A glutamate on a loop of a lipocalin-like protein from Flavobacteriaceae lies between the two chains of an antibody Fv, within reach of both. Other acidic residues surround it, interspersed with valines and leucines. Every structure here is computed, and every effect on binding is a prediction, not a measurement.

Target: MKKFILFFAISLTILSCNSDDDAISNETTVVGSWKLIEVYLDPGDGSGDFEPVTSEKIVEFRANGSVLSNGSICQPSPAIGESTSGTYSTEELIIVSEDCVDTELDIQYRLDGNNLILNYPCIEACSEKYVRL

Starting Fv: VH: DVQLQESGPSLVKPSQTLSLTCSVTGDSVTSGFWSWIRKFPGNRLEYMGYVNKKGSAYYNPSLKSRISITRDTSKNQYYLDLNSVTTEDTATYYCANLRKGYWGQGTLVTVSA VL: DIVLTQSPATLSVTPGNSVSLSCRASQSVDIRLHWYQQKSHESPRLLIKAASVRESGIPSRFSGSGSGTDFTLSINSVETEDFGMYFCQQKYNLPLTFGGGTKLEIK

Folding the sequences together gives this model.
């Protein structure tokens, strides 16, 4: 009995690996829930640093482009209780929210290793660092 | 189908107050940031300020407190008042929502004796 | 205030050729630099946001590049409808500021 080996099935799997996985992976990389672990505030003298905080503040990036939090996405704060929401852009790396009423400037986000960094439009540098849940 | 339309005088005398209205249709002035921008002769653009969804305003420091931006939510309008104008305030004035990409067509205001 | 300096002030080009317009910021604005087109008697039209992201409906012959202080708007194969004024605008700090503009005109 001779075994027949079909070579054409293997080539189809290679083509699927070159498709939209990288683009979907970028969106799903920020997608998820993030817990606040550190806050960066500069008191005005250039001495700012990330400092640990104990907080239950969570920011959720959804695949549909929405961002939700049980705290503020408008300023660096460990406080929770007043929920905020907005949208995000993977091209501009920003969060936009109608709950943020004090400035026309956008909140910037980036991934830094296993952390999410939110940079707020402050006169001095002010940021939050999150870990994935 | 959002439209912004500037209205007001085309001629204002020096030392008077320039007052303009932006009428907004298709969106609410309580949603987002509603700005005034002007373009001088010679094509220089100046961002003048905005009113936010709470009715609070930001003003460009260059206008030295001569400016007021206010709104009327019942009319869905917002306003520019520029006090003590001089001929250097001659410009085309635009109302805009920069975040949403809305611009009015602009209105030329000439400040002249 | 962040000063944006555009060059050249005027750029004459034959349709079909490619051009580059420069915008330089007095301090870093990261990628918070936008490009507007304004044709005669029209309102400004957003072309490029965040240095390199084309606004919806903008032809692919327009592209933007740069970060920090040095930015470029490129128009590949200029068309007759492209003549007019081009402004850069920063959204890094208030007040928002615009460049002095580049006039693109037919050679």
């Amino acid at each position: 009995m001779k075994k027949f080996i079909l070579f054409f099935a293997i080539s189809l799997t290679i083509l699927s690996c070159n498709s939209d996985d990288d683009a979907i992976s970028n969106e799903t990389t920020v997608v998820g829930s993030w817990k606040l672990i550190e806050v960066y505030l500069d008191p005005g003298d250039g001495s700012g640093d990330f400092e640990p905080v104990t907080s239950e503040k969570i920011v959720e990036f959804r695949a549909n482009g929405s961002v939700l939090s049980n705290g503020s996405i408008c300023q660096p704060s460990p406080a929770i209780g007043e929920s905020t929401s907005g949208t995000y852009s993977t091209e501009e790396l920003i969060i936009v929210s109608e709950d943020c009423v004090d400035t026309e400037l956008d909140i910037q986000y980036r991934l830094d290793g296993n952390n999410l960094i939110l940079n707020y439009p402050c006169i001095e540098a002010c940021s939050e660092k999150y870990v994935r849940l | 189908d959002v439209q912004l339309q500037e209205s007001g005088p085309s001629l204002v005398k020096p030392s008077q107050t320039l007052s303009l209205t932006c009428s907004v249709t298709g969106d609410s002035v309580t949603s987002g940031f509603w700005s005034w921008i002007r373009k001088f002769p010679g094509n220089r653009l100046e961002y003048m300020g905005y009113v936010n969804k709470k009715g609070s305003a930001y003003y460009n420091p260059s206008l030295k407190s001569r400016i007021s931006i206010t709104r009327d939510t019942s009319k869905n309008q917002y306003y520019l008042d520029l006090n003590s104008v001089t001929t250097e305030d001659t410009a085309t004035y635009y109302c805009a929502n920069l975040r949403k990409g809305y611009w009015g067509q602009g209105t030329l205001v000439t400040v002249s004796a | 205030d962040i000063v944006l300096t555009q060059s050249p002030a005027t750029l004459s080009v034959t349709p079909g050729n490619s051009v580059s317009l420069s915008c330089r910021a007095s301090q870093s604005v990261d990628i918070r630099l936008h490009w507007y087109q304004q044709k005669s008697h029209e309102s400004p039209r957003l072309l490029i946001k965040a240095a390199s992201v084309r606004e919806s409906g903008i032809p692919s012959r327009f592209s933007g590049s740069g970060s920090g202080t040095d930015f470029t708007l490129s128009i590949n194969s200029v068309e007759t409808e492209d003549f007019g004024m081009y402004f850069c605008q920063q959204k890094y700090n208030l007040p928002l500021t615009f460049g002095g503009g580049t006039k693109l005109e037919i050679k």

Numbering runs sequentially along each chain. Antibody residues are marked heavy or light, and unmarked residues are the target's. The glutamate is E104, which touches heavy F33, heavy Y47, heavy Y50, heavy R99 and light K91. Each mutant is made from, and compared with, the best design so far, called the incumbent.

## Light 50

The first mutant changes A to E at position 50 of the light chain, and ranks far worse. The alanine, in CDR-L2, rests against E92, whereas the mutant yields no reliable model of the complex. A larger, negative side chain probably crowds and repels that glutamate. The starting design remains the incumbent.

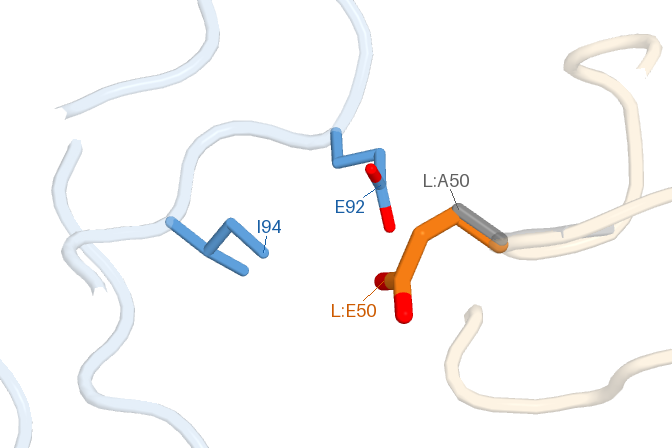
Light A to E at position 50, overlaid on the incumbent's pose, with the old side chain gray, the new one orange and target E92 and I94 blue. Only one of the repeated predictions is pictured each time, with dashes for its possible hydrogen bonds; the discussion ignores those that don't recur across predictions.

## Heavy 35 and light 32

Changing S to T at heavy position 35 and R to Q at light position 32 gives a mutant that ranks better. Threonine only grazes E104, as serine does. Glutamine preserves the arginine's hydrogen bond to the E92 backbone and its packing against Q108, so these contacts need no positive charge. Elsewhere, heavy N52 moves its backbone hydrogen bond from V101 to D102, and heavy Y50 bonds to T103. Neither edit can be credited alone, and both are carried forward.

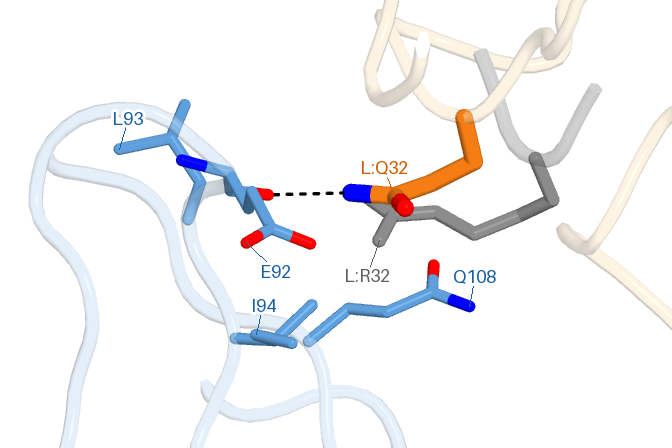
Light R to Q at position 32, near E92, L93, I94 and Q108.

## Heavy 33 and 54

With F to H at position 33 and K to R at position 54, both heavy, the design ranks worse. The phenylalanine in CDR-H1 lies along V101 through E104. Histidine adds hydrogen bonds to the T103 and E104 backbone but gives up V101 and D102, while arginine keeps the lysine's V101 contact and D102 salt bridge. Broad nonpolar cover may be worth more here than extra hydrogen bonds. The incumbent stays.

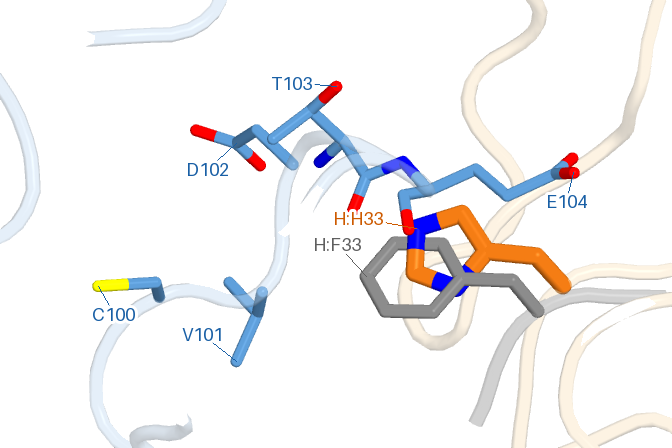
Heavy F to H at position 33, beside the target stretch from C100 to E104.

## Heavy 53

A single edit, K to P at heavy position 53, ranks better. The lysine in CDR-H2 forms a salt bridge with E98 and a backbone hydrogen bond with V101; proline keeps only the packing against V101. Heavy N52 returns to the V101 backbone, heavy R99 regains V96 and light K91 meets E104, although some contacts with D102 and T103 disappear. The compact, rigid ring may settle the loop against the valine. Proline joins the incumbent.

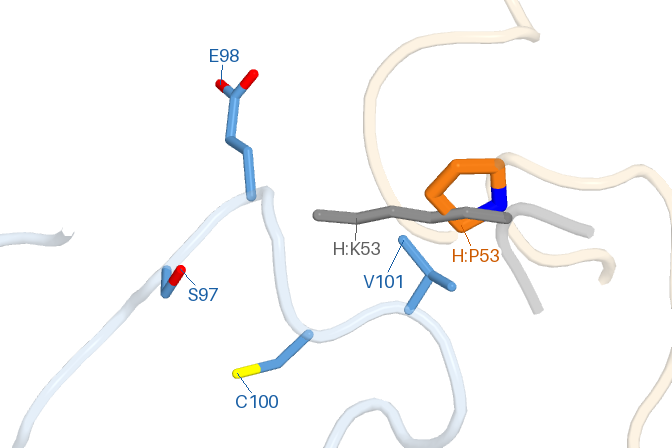
Heavy K to P at position 53, with S97, E98, C100 and V101.

## Heavy 52 and light 50

This mutant combines N to Q at heavy position 52 with A to R at light position 50. It ranks far worse and is dropped. In the incumbent, the asparagine bonds to the V101 backbone and the alanine touches E92; the mutant cannot be placed with confidence. Large side chains of either charge have now fared badly at light 50, suggesting limited room, though the longer glutamine could also be responsible.

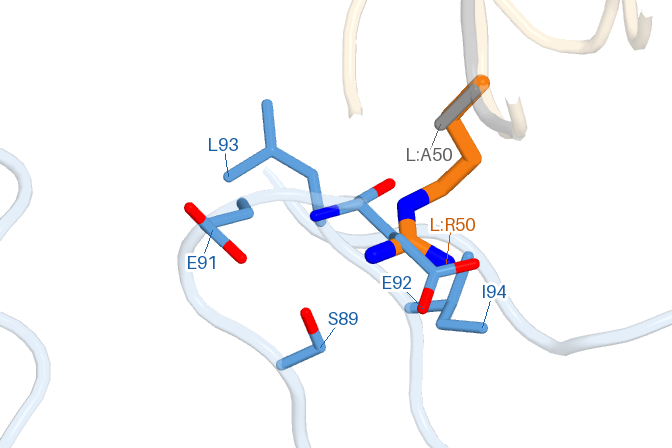
Light A to R at position 50, overlaid on the incumbent's pose near E91, E92, L93 and I94.

## Heavy 54 and 99

K to R at position 54 and R to H at position 99, both heavy, rank far worse together. Heavy K54 simply touches V101, but heavy R99 in CDR-H3 lies against V96, bonds to the E104 backbone and pairs with D106. No dependable pose emerges. Histidine, shorter and mostly neutral, is the likelier culprit, since it could hardly do all this. Neither edit is kept.

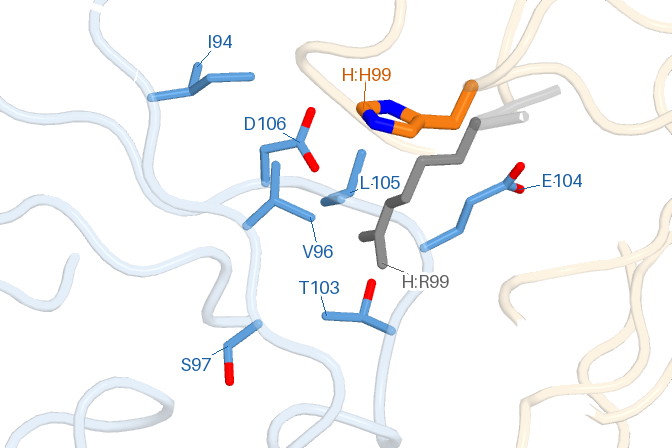
Heavy R to H at position 99, overlaid on the incumbent's pose near V96, E104 and D106.

## Heavy 53 and 54

The heavy chain takes P to G at position 53 and K to R at position 54, and the result ranks worse. Both original residues press against V101. Glycine makes no lasting contact, arginine only brushes the valine, and heavy R99 leaves V96. A looser loop with less nonpolar surface plausibly explains the decline, so the incumbent stands.

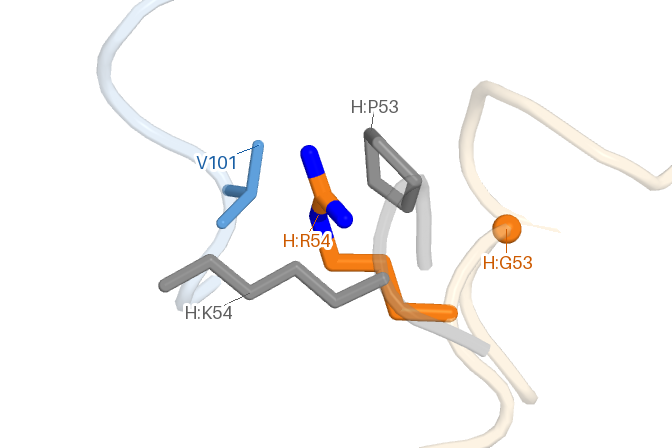
Heavy P to G at position 53 and K to R at position 54, beside V101.

## Light 30 and 31

D to N at position 30 and I to L at position 31, both in CDR-L1, leave the design ranking about the same. Asparagine hydrogen-bonds to Q108, which aspartate scarcely reaches. Leucine, however, only skims E92 and L93, whereas isoleucine sits against L93. A gain and a loss may cancel, and the incumbent is retained.

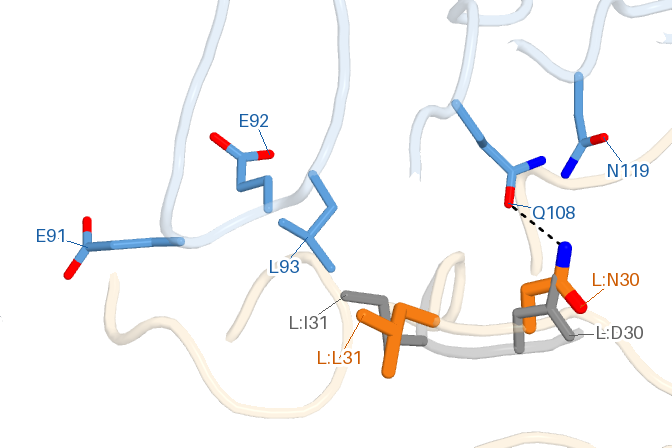
Light D to N at position 30 and I to L at position 31, near E92, L93 and Q108.

## Heavy 50 and light 92

A mutant with Y to R at heavy position 50 and Y to F at light position 92 ranks level with the incumbent. The heavy tyrosine covers T103 and E104 and bonds to the E104 backbone. Arginine instead forms a salt bridge with E104 and bonds to the D102 backbone. Either aromatic at light 92 has only glancing contact with L105 and Q108. The new charge pair brings no evident predicted gain, and neither edit is adopted.

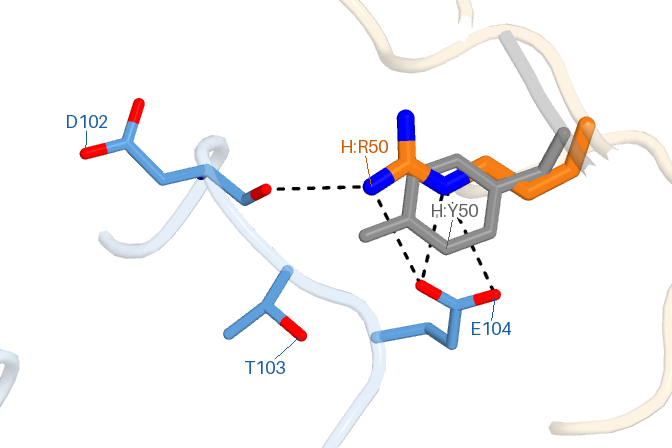
Heavy Y to R at position 50, with D102, T103 and E104.

## Light 30 and 91

The light chain changes from D to G at position 30 and K to E at position 91. The mutant ranks far worse and is set aside. Light D30 hardly touches Q108, but light K91 in CDR-L3 lies against E104 and L105 and pairs with D106. No credible pose is found, most plausibly because a negative charge now faces these acidic residues.

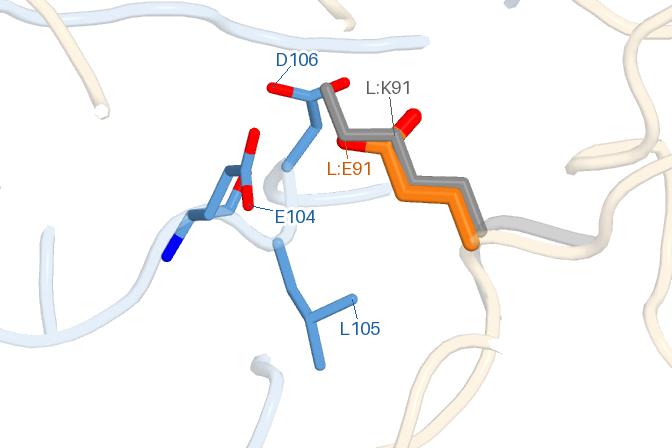
Light K to E at position 91, overlaid on the incumbent's pose beside E104, L105 and D106.

## Heavy 98 and light 92

Pairing L to Y at heavy position 98 with Y to D at light position 92 ranks far worse. The original residues are marginal contacts, the leucine with E104 and the tyrosine with L105 and Q108. Neither replacement holds a contact, and the pose shifts. Added bulk or added negative charge could be responsible, but the contacts do not settle it. The incumbent is unchanged.

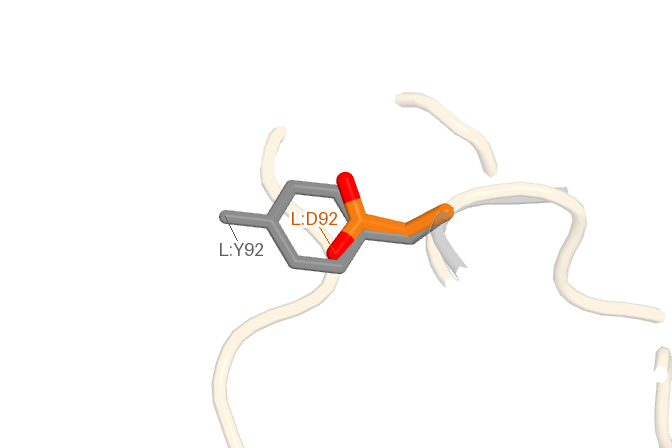
Light Y to D at position 92, with the incumbent overlaid on the mutant's pose and no target residue close enough to draw.

## Heavy 33 and light 91

F to G at heavy position 33 and K to I at light position 91 produce a design that ranks far worse. Glycine removes the ring covering V101, T103 and E104, and isoleucine cannot form the salt bridge with D106. Either loss might explain why no trustworthy pose remains. Both edits are discarded.

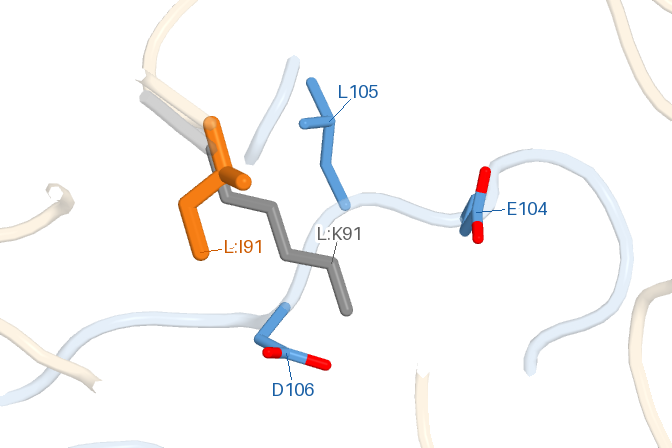
Light K to I at position 91, overlaid on the incumbent's pose near E104, L105 and D106.

## Heavy 53 again

On its own, P to Y at heavy position 53 ranks far worse. Tyrosine still meets V101, and light D30 gains contacts with R110 and N119. But light K91 loses E104 and its salt bridge with D106, and heavy R99 loses V96. The bulky ring seems to disturb the fit well beyond its own loop. Proline stays.

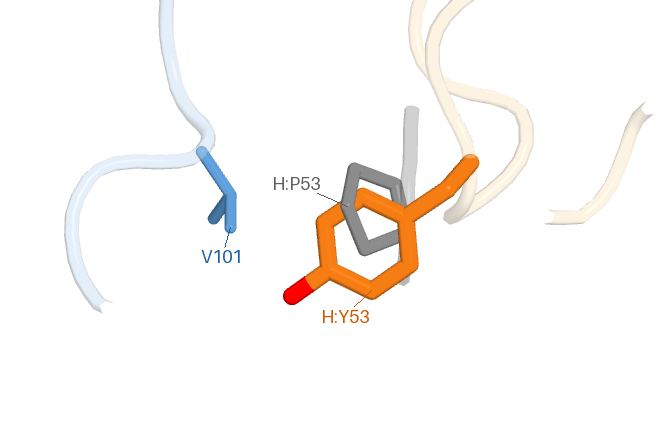
Heavy P to Y at position 53, next to V101.

## Light 30 and 92

With D to N at position 30 and Y to N at position 92, both light, the mutant ranks better. Each original residue barely reaches Q108, and each asparagine hydrogen-bonds to it. Neutral amides, able to donate and accept hydrogen bonds, suit a glutamine partner. The position 30 edit brought no net gain in its earlier pairing, but neither edit is tested alone. Both enter the incumbent.

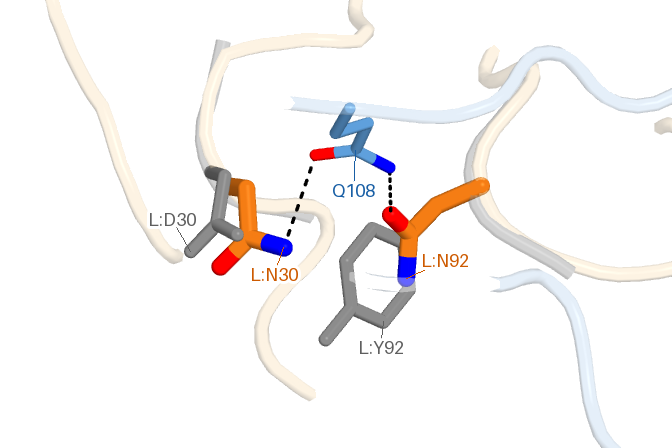
Light D to N at position 30 and Y to N at position 92, with Q108.

## Heavy 50

Changing Y to F at heavy position 50 ranks about the same. Phenylalanine stays against E104 but loses T103 and the bond to the E104 backbone, which light K91 now bonds to instead. The hydroxyl appears dispensable, perhaps because neighbors compensate. The incumbent keeps its tyrosine.

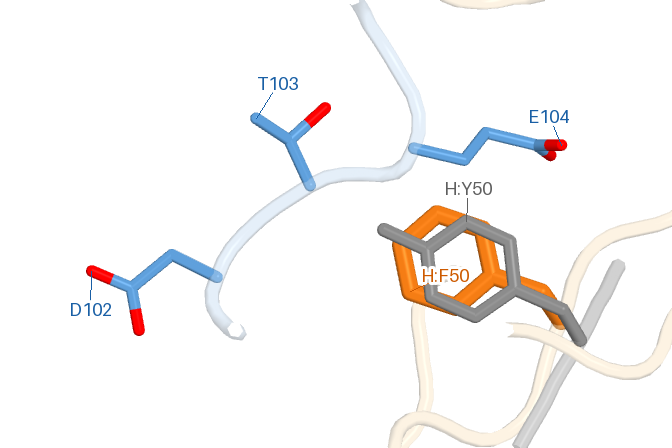
Heavy Y to F at position 50, beside D102, T103 and E104.

## The resulting design

The best design carries heavy T35 and P53 with light N30, Q32 and N92. It ranks far better than the start, and its interface is predicted with confidence.

Final Fv: VH: DVQLQESGPSLVKPSQTLSLTCSVTGDSVTSGFWTWIRKFPGNRLEYMGYVNPKGSAYYNPSLKSRISITRDTSKNQYYLDLNSVTTEDTATYYCANLRKGYWGQGTLVTVSA VL: DIVLTQSPATLSVTPGNSVSLSCRASQSVNIQLHWYQQKSHESPRLLIKAASVRESGIPSRFSGSGSGTDFTLSINSVETEDFGMYFCQQKNNLPLTFGGGTKLEIK

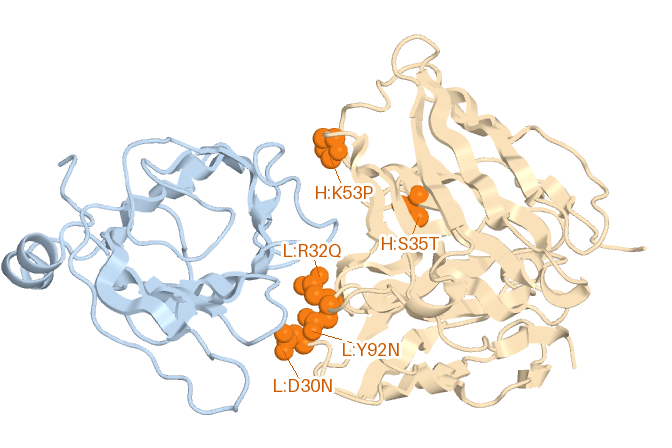
The final complex, with the target pale blue, the Fv pale orange and side chains that differ from the start as orange spheres.

The predictions favor long, positive side chains at heavy 99 and light 91, reaching D106 and flanking E104, though neither position is varied alone. They favor phenylalanine at heavy 33 across V101, T103 and E104, and a compact proline at heavy 53 against V101, beside the backbone hydrogen bond from heavy N52. Around Q108 they favor neutral amides at light 30, 32 and 92. Next to E92, light 50 is best left as alanine, while heavy 50 appears to accept tyrosine, phenylalanine or arginine.

The changes to avoid are new negative charges facing the acidic loops, bulk at light 50 or heavy 53, and loss of the partners of D106. Acidic as the site is, extra salt bridges do not reliably improve predicted binding; a close fit appears to matter more.